A phenylalanine sits on one helix of our target, a GGDEF domain-containing protein from Aquificaceae. It is the only phenylalanine in the site we are looking at, with a leucine a turn away and a mixture of polar and charged side chains farther along.

Here is the target: MAQIVKKEFLESLLTHEIKELSRIKAQLNLAEHVPAIDNVTVAVVPVRGKAVEEVTEPIKRVLRDSDVMFPGEGYLILLLPGTDEMGAIHILEGVSEFLGGEMKFSYVVYPQEGESAKELVDRLKEKAKAELGVTLS

And here is our starting minibinder, 66 residues long: MKITDEIVEIVYDKLIKKMKENGGEPFDSDEVREVAIDFAMKNNLSPDEFSELLSRLEKLVKERRQ

Every structure and every effect on binding you will meet is computed, and none has been measured. Mutations always refer to the binder, and each candidate is built on the current lead and compared with it.

At the outset, the binder presents its second and third helices. Its Ile37, Ala40 and Phe50 cover a greasy patch made of the target's Val5, Phe9 and Leu13, while its Arg33 reaches toward the target's Glu17.

We begin with V32A/R33I, which appears to compromise predicted binding. No reliable complex emerges. Val32 had no steady contact, but Arg33 formed a salt bridge with the target's Glu17, hydrogen-bonded to the Ser66 backbone, and lay against Leu13 and His16. Isoleucine can make neither polar interaction, so position 33 is the likelier culprit.

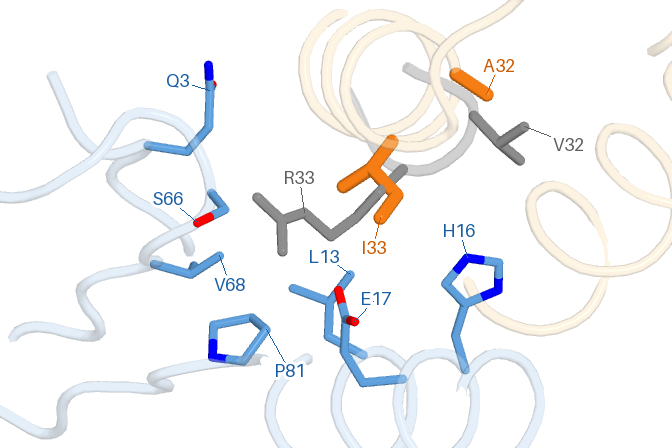
R33I and V32A near the target's Leu13, His16, Glu17 and Ser66, with old side chains gray, new ones orange and target residues blue. Each close-up shows one of several predicted models, with close polar atoms joined by dashes; some don't hold up in repeat predictions, and the text doesn't count them.

The R33K/S46I variant is predicted to bind about as well as the current lead, which stays. Lysine keeps the salt bridge to the target's Glu17 and the bond to the Ser66 backbone, suggesting that a long, positive side chain is what counts. Position 46 only grazes the target's Phe9 either way, and the binder's Asn44 loses its hydrogen bond to Lys6.

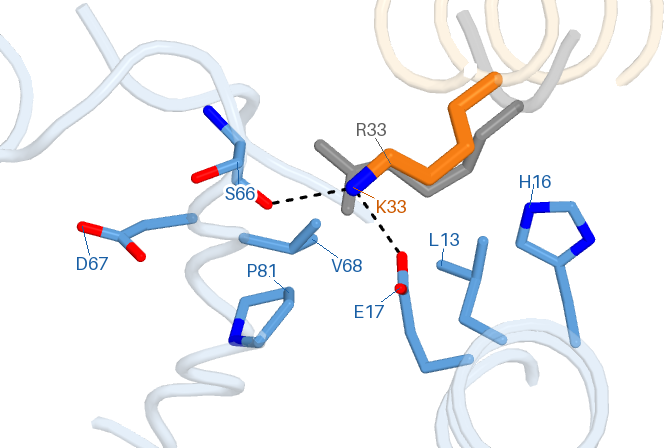
R33K beside the target's Leu13, Glu17 and Ser66.

F50L/K62D: a far better binder, by prediction. Leucine still covers the target's Phe9 and Leu13 but no longer presses on Ser12, and the binder's backbone gains hydrogen bonds to Ser12 and Gln3. Perhaps the smaller side chain lets the helices settle closer, outweighing lost contacts with the target's His16, Lys19 and Glu20. Position 62 has no steady contact, though we cannot separate the two mutations. Both carry forward.

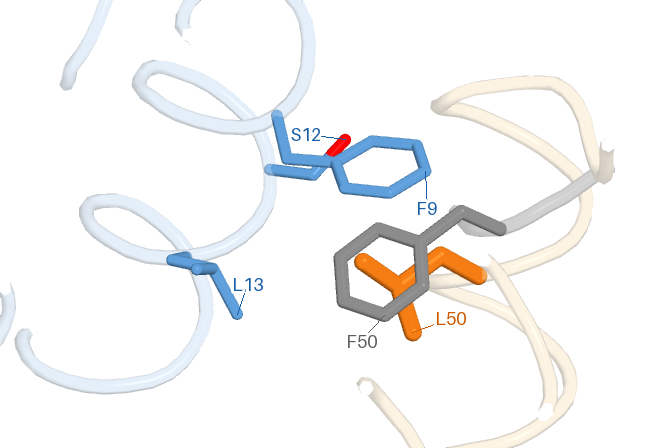
F50L with the target's Phe9, Ser12 and Leu13.

In the model, A40S/P47R/L50A appears to compromise binding severely. The binder finds no dependable placement. All three original residues touched the target's Phe9, and we have surrounded that ring with a hydroxyl, a bulky charge and a side chain probably too short to cover it.

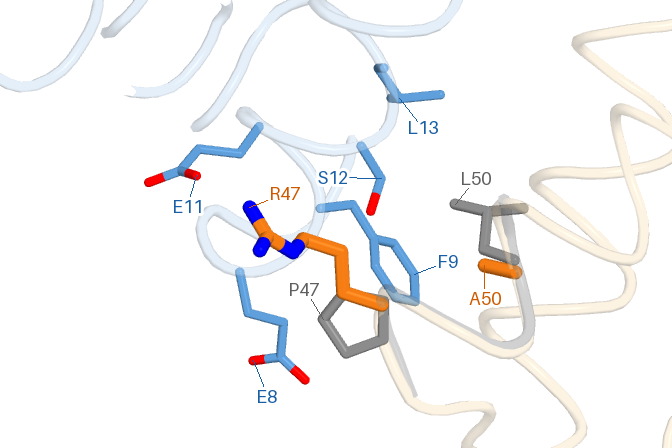
P47R and L50A overlaid on the lead's pose, near the target's Glu8, Phe9, Ser12 and Leu13.

With E34Q/E58T, we expect a better binder than the current lead. Gln34 holds the target's Gln3 just as glutamate did. Glu58 had bonded to the target's His16 but sat near Glu20, like charge against like. Threonine gives up the bond, removes that repulsion and rests against Arg23, which the binder's Asp62 now touches too. Shedding negative charge plausibly helps, and this pair becomes our lead.

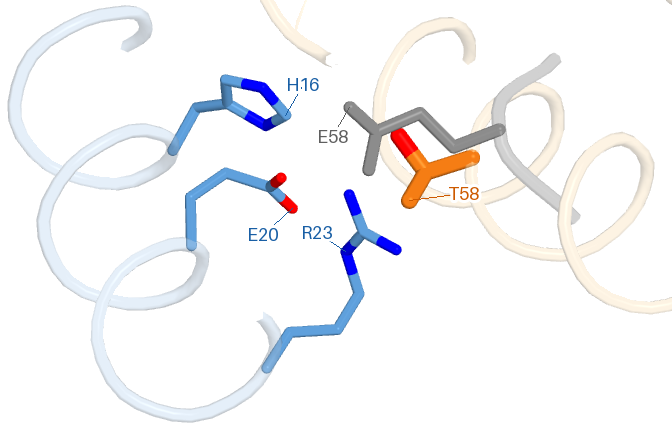
E58T among the target's His16, Glu20 and Arg23.

L50I/T58V: a much worse binder in the prediction. These look like gentle swaps, yet the complex no longer resolves with confidence. Isoleucine branches nearer the backbone than leucine and may fit poorly against the target's Phe9 and Leu13, while valine removes a hydroxyl beside Arg23. Either could be responsible.

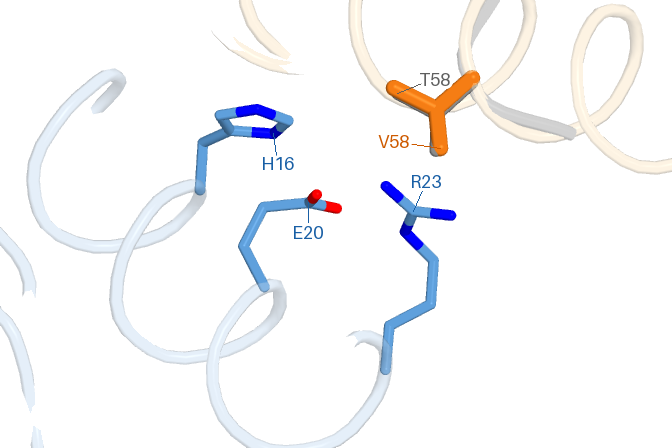
T58V overlaid on the lead's pose, near the target's His16, Glu20 and Arg23.

Next, I37E/A40I appears to weaken modelled binding sharply. There is no trustworthy structure to inspect, so we reason from the lead. Ile37 lay on the target's Gln3, Val5 and Leu13, where glutamate would bury a charge. Ala40 sat against Phe9, where isoleucine may not have room.

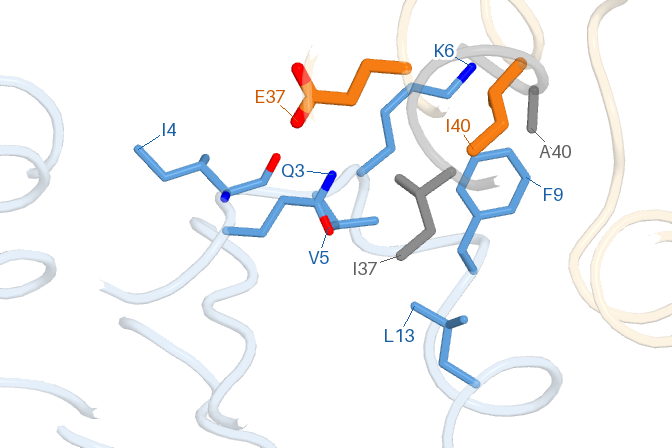
I37E and A40I overlaid on the lead's pose, near the target's Gln3, Val5, Phe9 and Leu13.

The I37V/P47G candidate is computed to bind better than the current lead. Valine keeps all three target partners, Gln3, Val5 and Leu13, with one carbon fewer. Glycine gives up contact with Phe9 but retains the backbone bond to Ser12. Meanwhile, the binder's Arg33 gains a hydrogen bond to Gln3, Met41 meets Val5, and Asp30 meets Asp65. Trimming may again allow a closer fit, and we keep both.

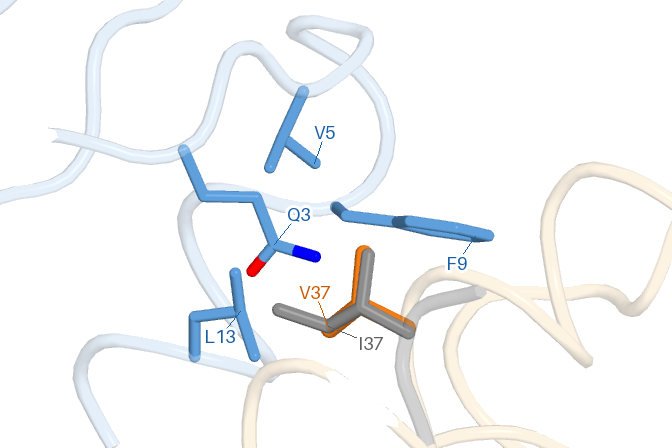
I37V with the target's Gln3, Val5, Phe9 and Leu13.

D30A/V37K: predicted binding is far worse. The model cannot settle on a complex. Alanine shortens the residue that leaned on the target's Asp65 and Ser66, and lysine puts a charge against Val5 and Leu13. Both signs of charge at position 37 have now accompanied a collapse, suggesting that this spot needs hydrocarbon.

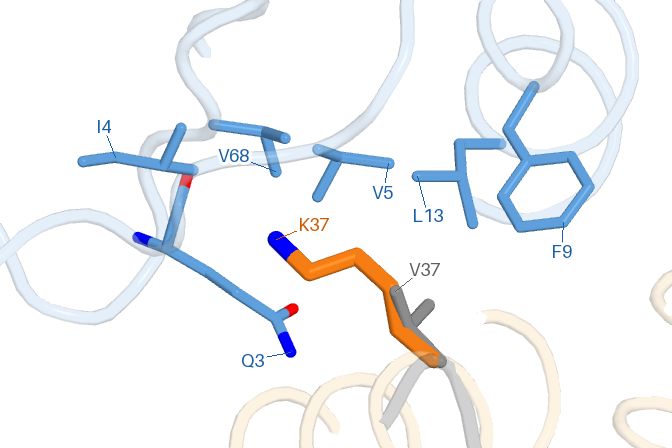
V37K overlaid on the lead's pose, near the target's Gln3, Val5, Phe9 and Leu13.

According to the calculation, K42E/S55A appears to be neutral. Neither position makes steady contact with the target, before or after, which is presumably why even a charge reversal passes unnoticed. The lead stays.

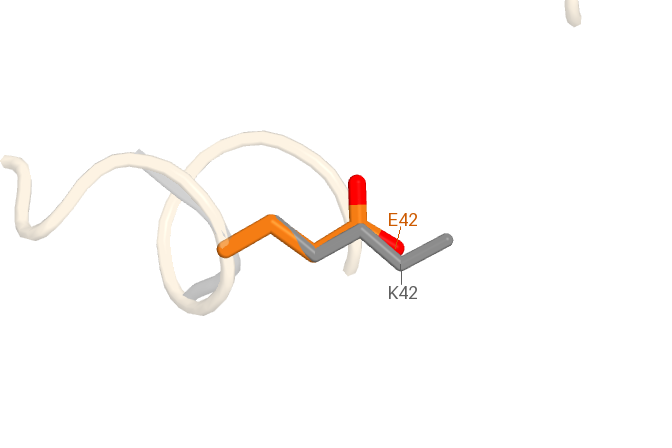
K42E, with no target residue close enough to be drawn.

The E21R/V32I variant is expected to be about as good a binder as the current lead. Position 21 stays clear of the interface, Ile32 only brushes the target's Arg23, and the binder's Met41 slips off Val5. We carry neither forward.

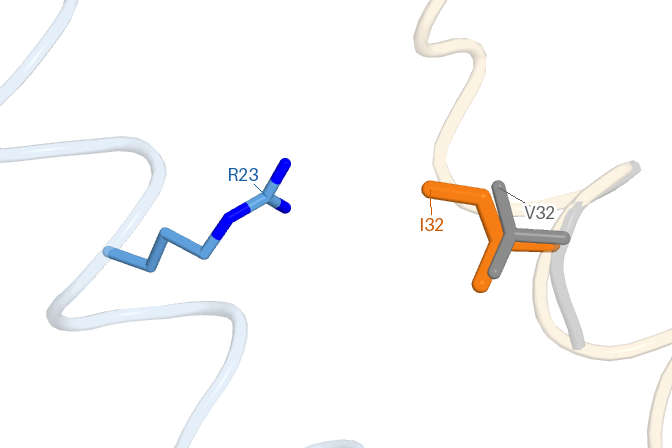
V32I near the target's Arg23.

D30T/Q34K/M41T: essentially no change in predicted binding. Thr30 leans on the target's Asp65 and Ser66 as aspartate did. Lys34 trades a hydrogen bond to the Asp65 backbone for a salt bridge with its side chain. But Thr41 surrenders most of methionine's contact with Val5 and Phe9, and the binder's Arg33 loses a bond to the Asp65 backbone. Gains and losses may cancel, and the lead stands.

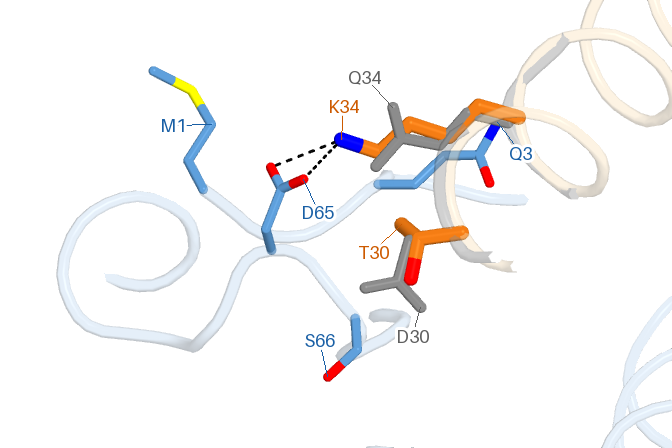
Q34K and D30T with the target's Met1, Gln3, Asp65 and Ser66.

Now V37E/L50Q, which appears to damage computed binding badly. No convincing arrangement survives. Both original residues covered the target's Leu13, with Val5 on one side and Phe9 on the other. Polar replacements would have to shed water there with little to bond to in return.

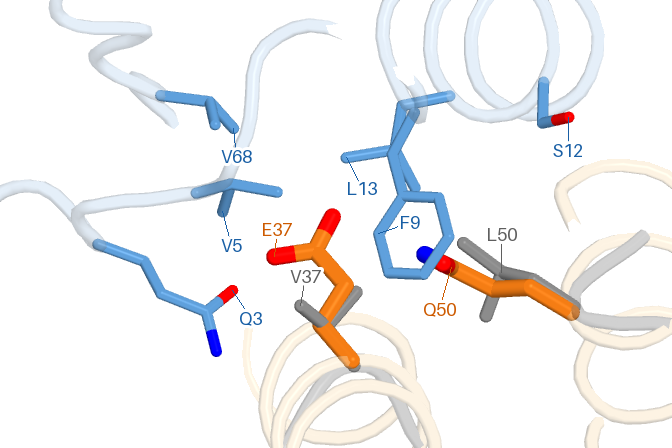
V37E and L50Q overlaid on the lead's pose, near the target's Val5, Phe9 and Leu13.

The R33V/Q34K candidate is modelled as a far worse binder than the current lead. Arginine had tied together the target's Gln3, Glu17 and the backbone of Asp65 and Ser66, while lying on Leu13 and Val68. Valine scarcely reaches the surface, and Lys34 keeps only its packing on Gln3. Since Q34K was tolerated earlier, suspicion falls on losing the arginine.

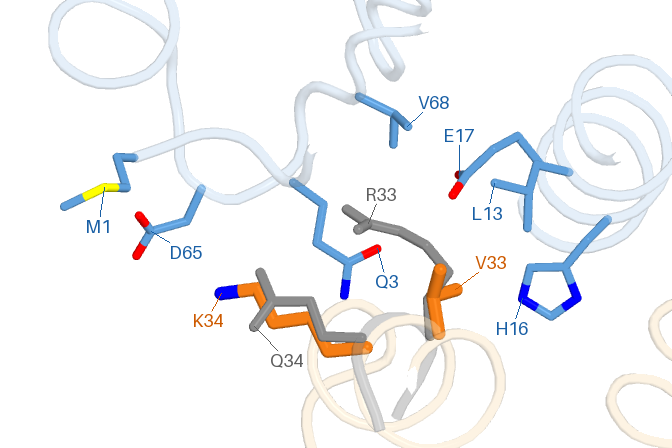
R33V and Q34K near the target's Gln3, Leu13, Glu17 and Asp65.

G47N/S51G: a worse binder, as predicted here. Asparagine actually adds hydrogen bonds to the target's Ser12 and touches Phe9, while Gly51 loses serine's bond to Ser12 and the binder's Met41 leaves Val5. The contacts alone do not explain the drop, though glycine within the third helix could loosen it.

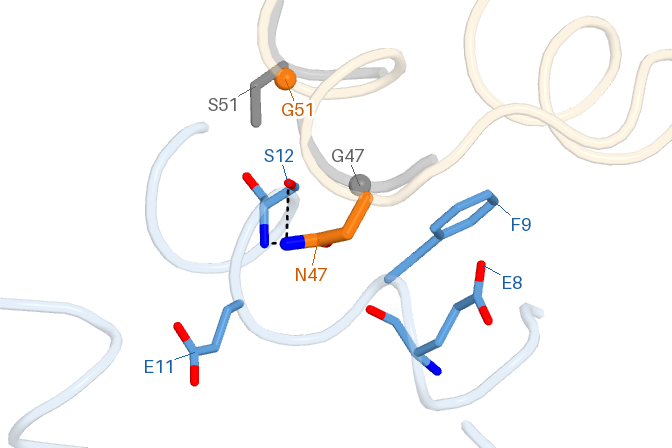
G47N and S51G beside the target's Glu8, Phe9 and Ser12.

In the prediction, D38K/L45P/L54E appears to undermine binding heavily. The binder's position becomes uncertain. Lysine replaces an aspartate that hydrogen-bonded to the target's Gln3, proline constrains a loop, and glutamate replaces the leucine resting on His16, not far from the acidic Glu17 and Glu20. We cannot apportion the blame.

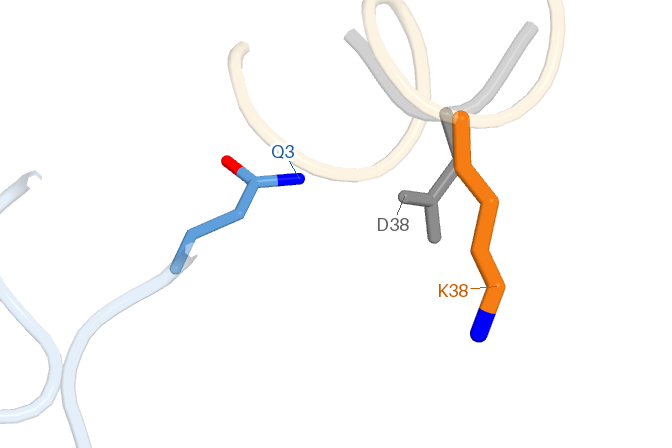
D38K overlaid on the lead's pose, near the target's Gln3.

The K17A/P26Y/Q34K variant is predicted to match the current lead. The binder's positions 17 and 26 have no steady contact. Lys34 again pairs with the target's Asp65, while the binder's Met41 loses Val5. That salt bridge evidently does not guarantee a gain, and the lead is unchanged.

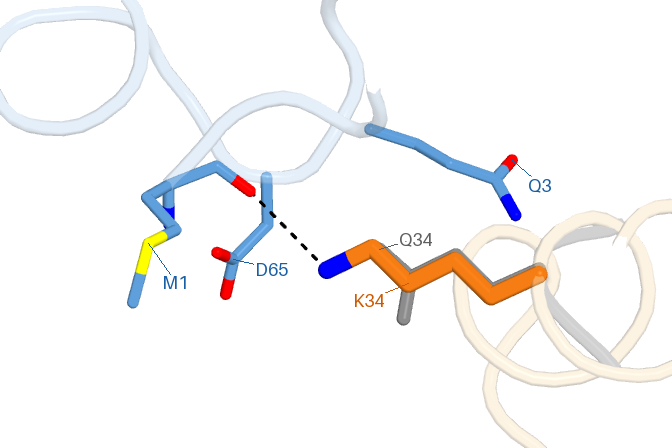
Q34K with the target's Met1, Gln3 and Asp65.

F27A/Q34K/L45V: a better binder, computationally. This time Lys34 holds the target's Gln3, bridges to Asp65 and also hydrogen-bonds to the Met1 backbone. Position 27 makes no steady contact, and position 45 still just skims Lys6 and Phe9. These loop mutations might subtly reposition the helix, but no single change can claim the credit. All three enter the lead.

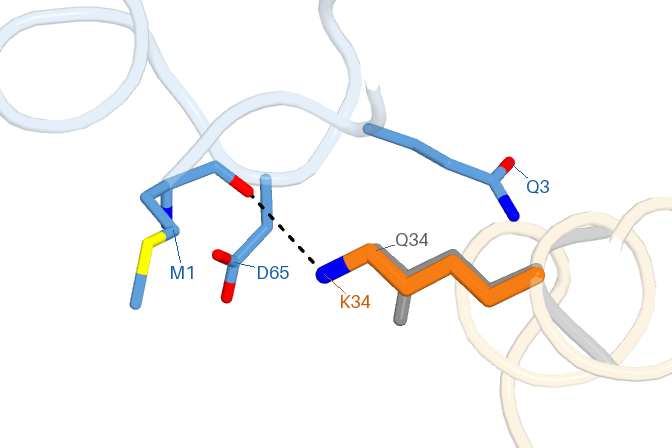
Q34K beside the target's Met1, Gln3 and Asp65.

By the model, R33L/S51A appears to compromise binding greatly. Leucine only grazes the region where arginine bonded to the target's Gln3, Glu17 and Asp65 backbone, and the binder's Lys34 loses its bonds to Met1 and Gln3. Ala51 also drops the bond to Ser12. As with isoleucine and valine, hydrocarbon at position 33 seems a poor substitute for a positive tip.

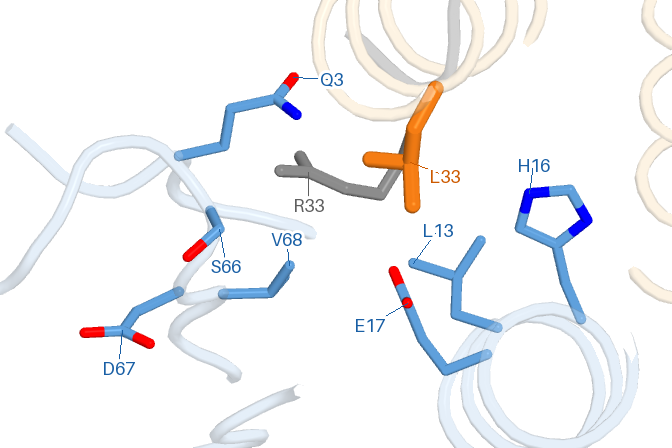
R33L near the target's Gln3, Leu13, Glu17 and Val68.

So the best design is the lead that took on F27A/Q34K/L45V. Relative to the start it carries F27A/E34K/I37V/L45V/P47G/F50L/E58T/K62D, and it is predicted to bind far better, with a confidently modelled interface.

Here is its sequence: MKITDEIVEIVYDKLIKKMKENGGEPADSDEVRKVAVDFAMKNNVSGDELSELLSRLTKLVDERRQ

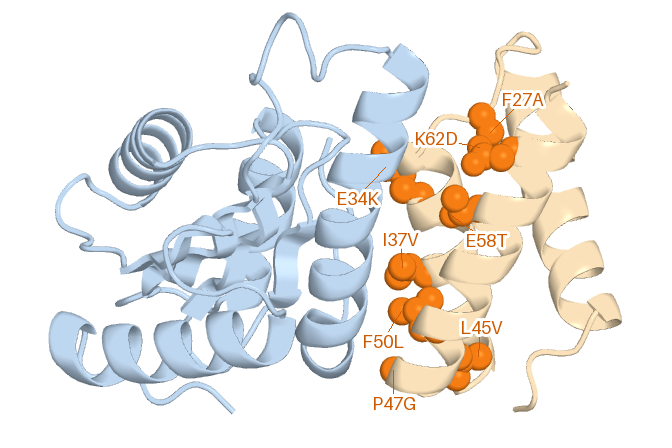
The whole final complex, with the target pale blue, the binder pale orange and side chains that differ from the start as orange spheres.

What, then, does this target want? Remembering that mutations always came in groups, the predictions favor compact hydrocarbon over its Val5, Phe9 and Leu13: valine at binder position 37, alanine at 40 and leucine at 50, with Met41 alongside. Beside the target's Ser12 they favor Gly47 and a hydrogen-bonding Ser51, and against its His16, Leu54.

They also favor a long, positive side chain at binder position 33, facing the target's Glu17. Arginine supplies it, and lysine served in the starting design. Lysine at 34 suits the target's Asp65 and Met1 backbone, though its benefit depends on context. At the other end, the binder's Thr58 meets the target's Arg23, and Asp62 now forms a salt bridge with Arg23 and a hydrogen bond with Gln27.

What the predictions argue against is charge at binder position 37, polar, very short or beta-branched side chains at 50, hydrocarbon at 33, and probably an acid at 58 beside the target's Glu20. They favor a snug, greasy center with complementary charges around its rim.